The target is annotated as Acyl-CoA, from unclassified Bacteroidota: MLNDRQILFGGNILKWMDEVAYITATRLLKQGVVTISVGNINFIKPFGLGDIIELIGNVTKIGSVKVEVSVMAYRESTETGLKEKAACAKFCFAAVDELNVPKRIDMNKIESQ
The starting binder is an antibody Fv, numbered sequentially along its heavy (H:) and light (L:) chains: VH: EVQLVESGGGLVQPGGSLRLSCAASGFTFDNDEMHWVRQAPGKGLEWVASILPRFGKTSYADSVKGRFTISADTSKNTAYLQMNSLRAEDTAVYYCAREDFYGFSYWGQGTLVTVSS VL: DIQMTQSPSSLSASVGDRVTITCRASQSIGNELAWYQQKPGKAPKLLIYSASSLYSGVPSRFSGSRSGTDFTLTISSLQPEDFATYYCQQDYGGPLTFGQGTKVEIK
The structures and binding effects described here are plausible, but all are computed predictions and none has been measured.

The first mutant carries the replacement H:p.Phe101Asp in CDR-H3. In the parent sequence, H:Phe101 lies against target Lys61, Lys66, Val67, Glu68 and Cys92. The mutant ranks worse, so the parent sequence stands. The model places H:Asp101 without confidence, so its contacts cannot be read. A likely reason is that a small, charged side chain cannot replace the broad nonpolar surface of phenylalanine.

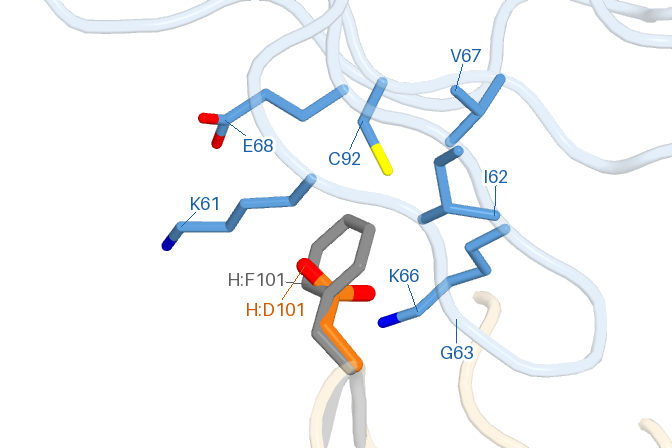
H:p.Phe101Asp laid onto the parent pose, with the old side chain gray, the new one orange and target residues, including Lys61, Lys66, Val67 and Cys92, blue. Dashes in these pictures mark polar contacts in a single prediction; a bond that most other predictions lack is treated as absent in the text.

The next mutant combines H:p.Asn31Ser in CDR-H1 with L:p.Tyr92Phe in CDR-L3. H:Asn31 rests on target Ile36, while L:Tyr92 hydrogen-bonds to and packs against target Asp106 and Asn108. Predicted binding is about the same, and neither replacement is kept. H:Ser31 makes only slight contact with target Ile36 and Lys66, and L:Phe92 only grazes Arg104, Asp106 and Asn108. These weaker contacts do not explain the unchanged rank, and the pair cannot show what each replacement does alone.

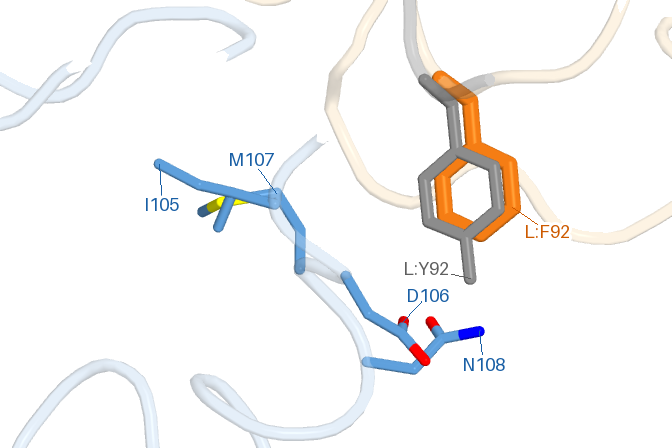
L:p.Tyr92Phe beside target Ile105, Asp106, Met107 and Asn108.

Another mutant changes the same light-chain position alone, with L:p.Tyr92Asn. The tyrosine it removes bonds to and packs against target Asp106 and Asn108. This mutant is a poorer predicted binder, and the parent sequence is unchanged. No reliable position emerges for L:Asn92. Asparagine is polar but much smaller than tyrosine, so lost bulk may matter here; phenylalanine, which keeps the ring, shows no clear penalty in its pair.

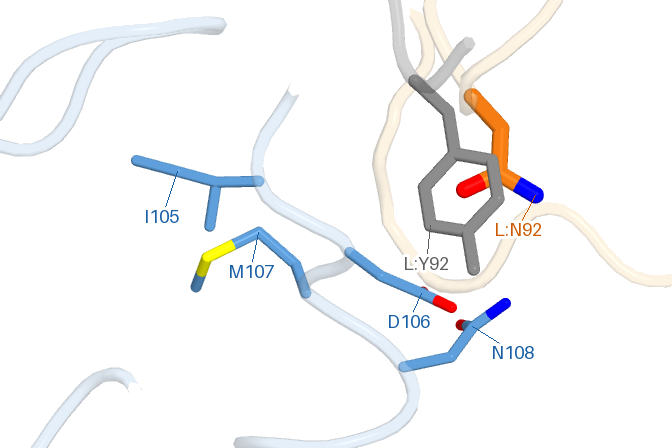
L:p.Tyr92Asn beside target Ile105, Asp106, Met107 and Asn108.

In CDR-H2, the replacement is H:p.Leu52Phe. H:Leu52 packs against target Pro102. The mutant ranks far better and becomes the new parent sequence, carrying H:Phe52 forward. H:Phe52 reaches target Val65, Lys66, Ala94 and Pro102, and the side chain of H:Asn31 gains a hydrogen bond to the backbone of target Ile36. The larger aromatic side chain probably helps by covering more of this largely nonpolar patch.

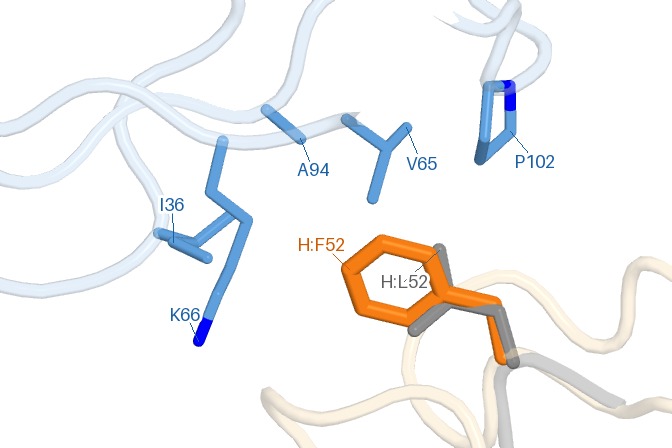
H:p.Leu52Phe near target Ile36, Val65, Lys66, Ala94 and Pro102.

H:p.Phe101Thr returns to CDR-H3. In the new parent sequence, H:Phe101 contacts target Lys61, Ile62, Gly63, Lys66, Val67, Glu68 and Cys92. The replacement is predicted to diminish binding greatly and is dropped. H:Thr101 keeps only Lys61 and Lys66. Nearby, H:Tyr102 now packs against target Lys61 and L:Asp91 hydrogen-bonds to Ser64, while H:Glu33 leaves Val65. Threonine is probably too small to fill the space left by the ring.

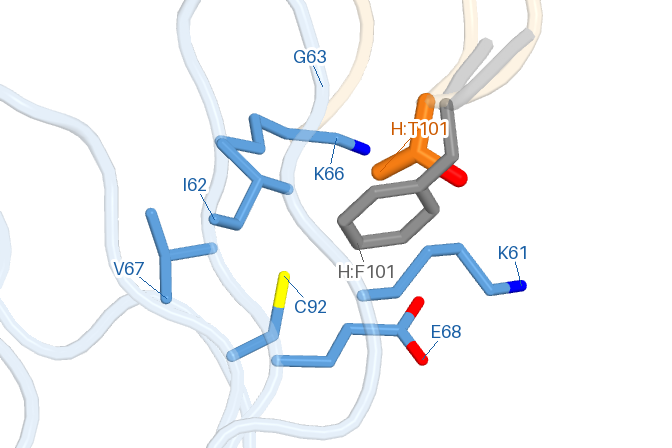
H:p.Phe101Thr near target Lys61, Ile62, Gly63, Lys66, Val67, Glu68 and Cys92.

A double mutant joins H:p.Arg54Leu in CDR-H2 with L:p.Glu32Asp in CDR-L1. The side chain of H:Arg54 hydrogen-bonds to the backbone of target Ile36 and packs against that residue; L:Glu32 packs against target Met107. The mutant ranks level with the parent sequence, which is retained. H:Leu54 still covers Ile36 and L:Asp32 still meets Met107, which may be why little changes. Elsewhere, L:Asp91 gains a hydrogen bond to target Ser64, H:Asn31 and H:Glu99 lose theirs to Ile36 and Ser64, and H:Phe52 leaves Val65.

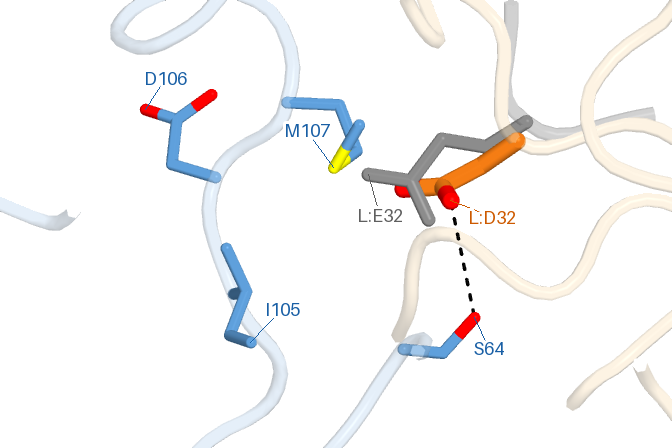
L:p.Glu32Asp near target Ser64, Ile105, Asp106 and Met107.

The next pair is H:p.Phe52Val in CDR-H2 and H:p.Glu99Tyr in CDR-H3. H:Phe52 covers target Val65, Lys66, Ala94 and Pro102, while H:Glu99 hydrogen-bonds to Ser64 and forms a salt bridge with Arg104. Predicted binding is far weaker, and both replacements are discarded. Neither new side chain is placed reliably. Valine offers less surface than phenylalanine, and tyrosine lacks the negative charge that pairs with Arg104; either loss, or both, could be responsible.

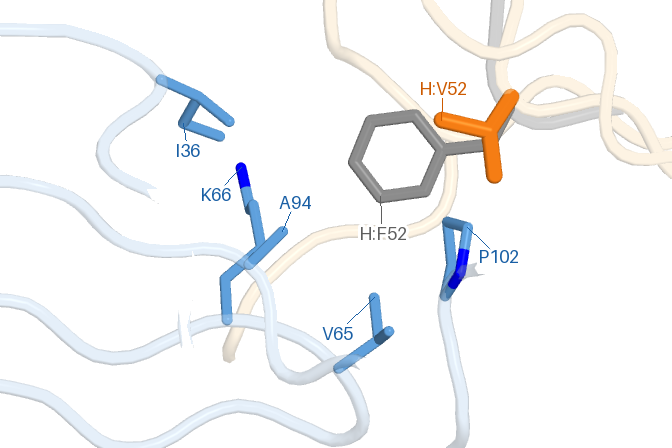
H:p.Phe52Val laid onto the parent pose, near target Ile36, Val65, Lys66, Ala94 and Pro102.

H:p.Phe101Asn puts a polar amide where H:Phe101 meets target Lys61, Ile62, Gly63, Lys66, Val67, Glu68 and Cys92. It is expected to hurt binding badly, and phenylalanine stays. H:Asn101 hydrogen-bonds to Glu68, makes a backbone hydrogen bond to Lys61, and packs against Lys61, Lys66 and Glu68. H:Glu33 loses its contact with Val65, and L:Gly30 its backbone hydrogen bond to Asn108. The new polar contacts apparently do not repay the lost nonpolar ones.

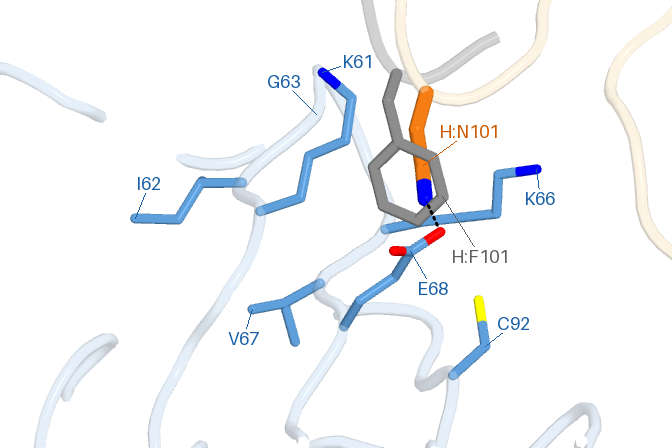
H:p.Phe101Asn near target Lys61, Ile62, Gly63, Lys66, Val67, Glu68 and Cys92.

H:p.Thr28Asp in CDR-H1 is paired with L:p.Gly94Tyr in CDR-L3. Neither original residue has a steady contact with the target. The double mutant is a better predicted binder, so both replacements join the parent sequence. H:Asp28 lightly touches target Ser37, whereas L:Tyr94 hydrogen-bonds to and packs against Arg104. Meanwhile, H:Glu33 leaves Val65, and H:Lys57 and H:Glu99 lose hydrogen bonds to the Pro102 backbone and Ser64. The tyrosine contacts offer a likely reason, but the pair does not isolate either contribution.

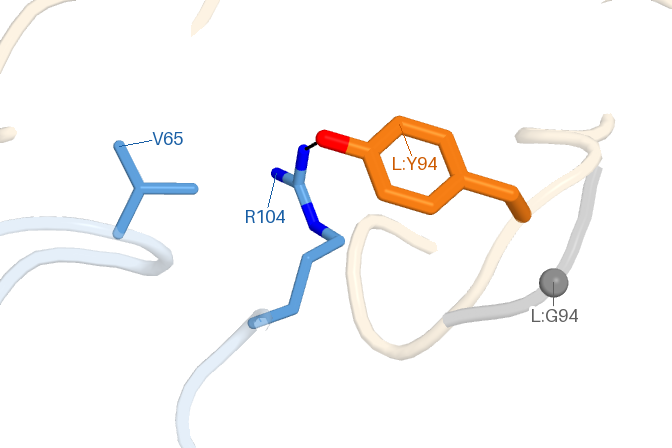
L:p.Gly94Tyr near target Val65 and Arg104.

With H:p.Phe101Leu, a nonpolar side chain replaces the phenylalanine that contacts target Lys61, Lys66, Val67, Glu68 and Cys92. The mutant ranks worse and is not carried forward. H:Leu101 retains all of these contacts except Cys92, while H:Tyr102 packs against Lys61 and L:Asp91 against Ser64. Leucine is nonpolar but has no aromatic ring, which suggests that greasiness alone is not enough here.

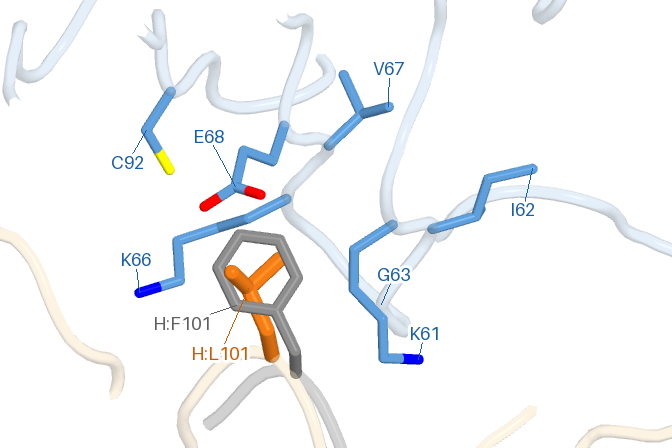
H:p.Phe101Leu near target Lys61, Ile62, Gly63, Lys66, Val67, Glu68 and Cys92.

H:p.Arg54Val tests the CDR-H2 arginine position singly. H:Arg54 packs against target Ile36 and its side chain hydrogen-bonds to that residue's backbone. Predicted binding is weaker with valine, and arginine remains. H:Val54 only skims Ile36, although H:Phe52 adds contacts with Ile36 and Lys66, and H:Phe55 one with Val34. Valine is probably too short; the longer leucine kept its packing in the earlier pair, which held its rank.

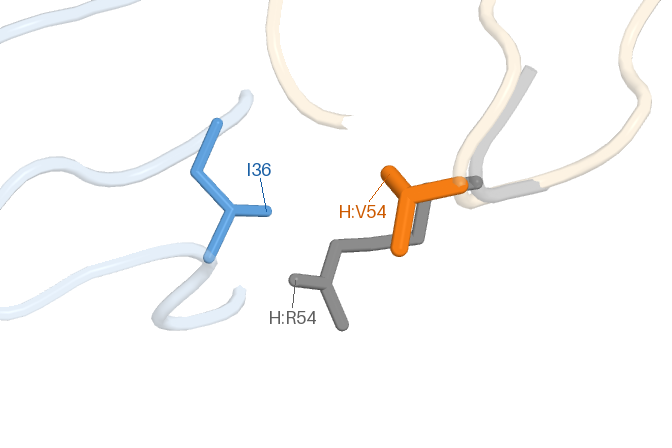
H:p.Arg54Val near target Ile36.

Two light-chain replacements, L:p.Ser28Gly in CDR-L1 and L:p.Tyr92Arg in CDR-L3, come together. L:Ser28 hydrogen-bonds to target Asn108; L:Tyr92 hydrogen-bonds to Asp106 and Asn108 and packs against Asp106. There is no clear change in predicted binding, and the parent sequence is kept. L:Gly28 has no steady target contact, L:Arg92 packs against and forms a salt bridge with Asp106, and L:Glu32 loses a hydrogen bond to Ser64. The new charge pairing may offset some losses, though the separate effects remain unknown.

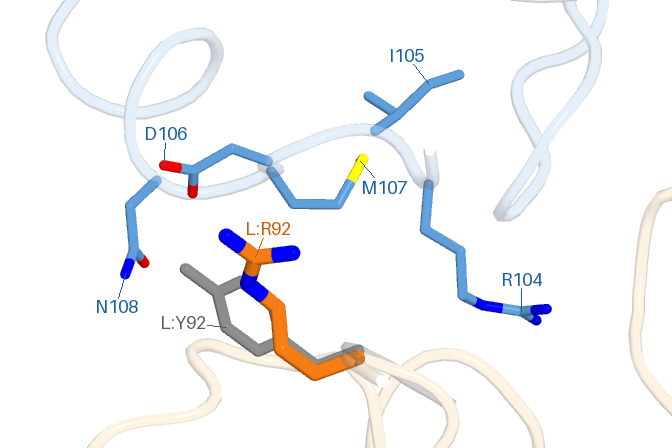
L:p.Tyr92Arg near target Arg104, Ile105, Asp106, Met107 and Asn108.

H:p.Phe55Gly strips the side chain from a CDR-H2 residue that packs against target Ile36, Ala94 and Pro102. This mutant ranks far worse, and H:Phe55 is retained. H:Gly55 makes no lasting contact with the target. The simplest inference is that the nonpolar patch loses its aromatic cover.

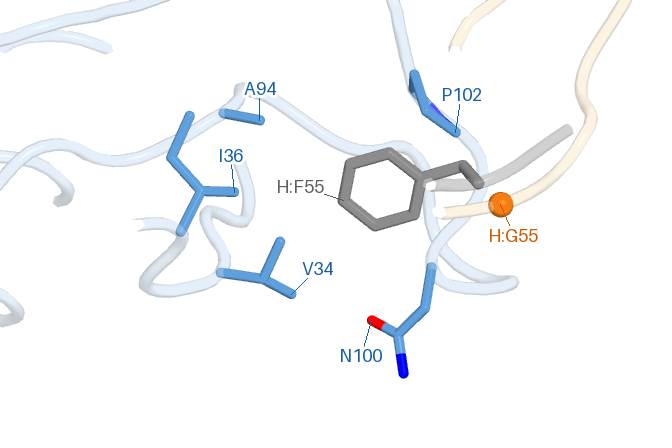
H:p.Phe55Gly near target Val34, Ile36, Ala94, Asn100 and Pro102.

L:p.Asp91Leu alters the centre of CDR-L3. L:Asp91 makes backbone hydrogen bonds to target Ser64 and Arg104, and its side chain also bonds to Ser64. The replacement is predicted to boost binding and enters the parent sequence. L:Leu91 keeps only the backbone bond to Arg104. Elsewhere, L:Asn31 gains a backbone hydrogen bond to Glu111 and L:Tyr92 packs against Asn108. These shifts do not clearly explain the gain, since the direct contacts at position 91 decrease.

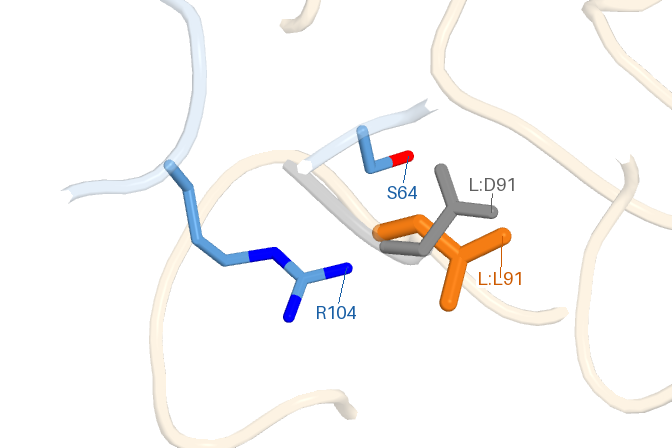
L:p.Asp91Leu near target Ser64 and Arg104.

H:p.Asn31Lys in CDR-H1 is combined with L:p.Leu91Asn in CDR-L3. H:Asn31 packs against target Ile36, its side chain hydrogen-bonds to the Ile36 backbone, and its own backbone bonds to Lys66; L:Leu91 makes a backbone hydrogen bond to Arg104. The pair ranks worse, and neither replacement is adopted. H:Lys31 packs against Ile36 and Ser37 and keeps the backbone bond to Lys66, but not the side-chain bond to Ile36. L:Asn91 preserves its backbone bond. Placing a second positive charge near Lys66 may be unfavorable, but the pair leaves the cause open.

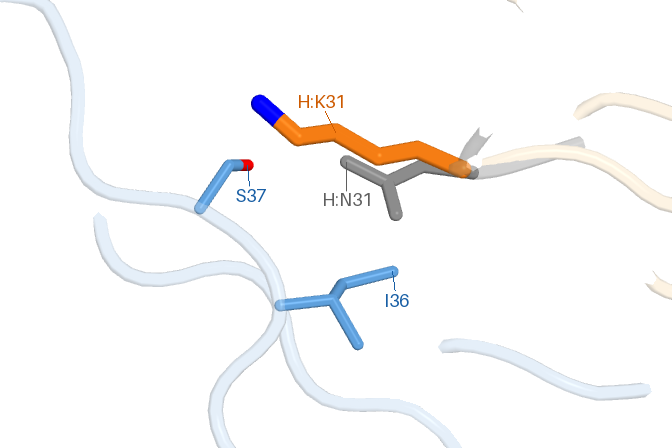
H:p.Asn31Lys near target Ile36 and Ser37.

The best predicted design is therefore the parent sequence carrying H:p.Leu52Phe, H:p.Thr28Asp, L:p.Gly94Tyr and L:p.Asp91Leu, which ranks far better than the starting Fv: VH: EVQLVESGGGLVQPGGSLRLSCAASGFDFDNDEMHWVRQAPGKGLEWVASIFPRFGKTSYADSVKGRFTISADTSKNTAYLQMNSLRAEDTAVYYCAREDFYGFSYWGQGTLVTVSS VL: DIQMTQSPSSLSASVGDRVTITCRASQSIGNELAWYQQKPGKAPKLLIYSASSLYSGVPSRFSGSRSGTDFTLTISSLQPEDFATYYCQQLYGYPLTFGQGTKVEIK

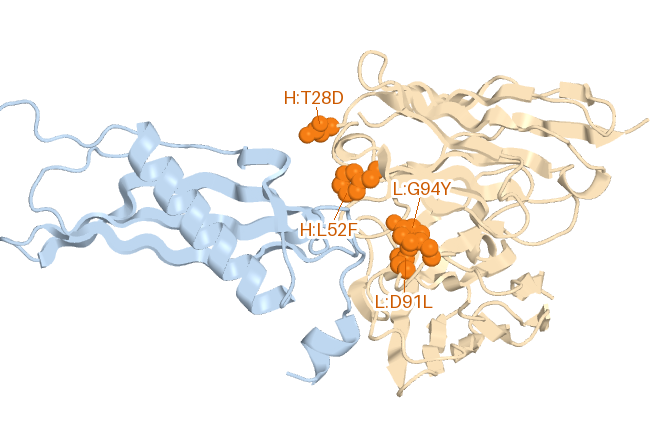
The whole complex, with the target pale blue, the binder pale orange and the side chains that differ from the start shown as orange spheres.

The predictions favor a binder that presents aromatic side chains to the target's nonpolar patches. Position H:101 is the most thoroughly tested: phenylalanine outranks aspartate, threonine, asparagine and leucine, so small, polar or merely nonpolar substitutes are best avoided. Phenylalanine is also favored at H:52 over leucine, and at H:55 over glycine, the only alternative tried there.

At H:54, the side chain should reach target Ile36. Arginine does so, valine falls short, and leucine looks tolerable, though it was tested only within a pair. L:92 appears to need a large side chain: asparagine ranks worse, while phenylalanine and arginine hold level in pairs. Tyrosine at L:94 is promising beside target Arg104, but it arrived together with H:Asp28. Leucine is favored over aspartate at L:91 for reasons the contacts leave unclear.

Charge should complement the target. In the best design, H:Asp32 pairs with target Lys66, H:Glu33 and H:Glu99 with Arg104, and L:Arg66 with Glu111. Keeping these pairings is sensible, although no replacement tests any of them alone. Adding positive charge at H:31, near Lys66, calls for caution, since lysine there ranks worse in a pair whose effects cannot be separated.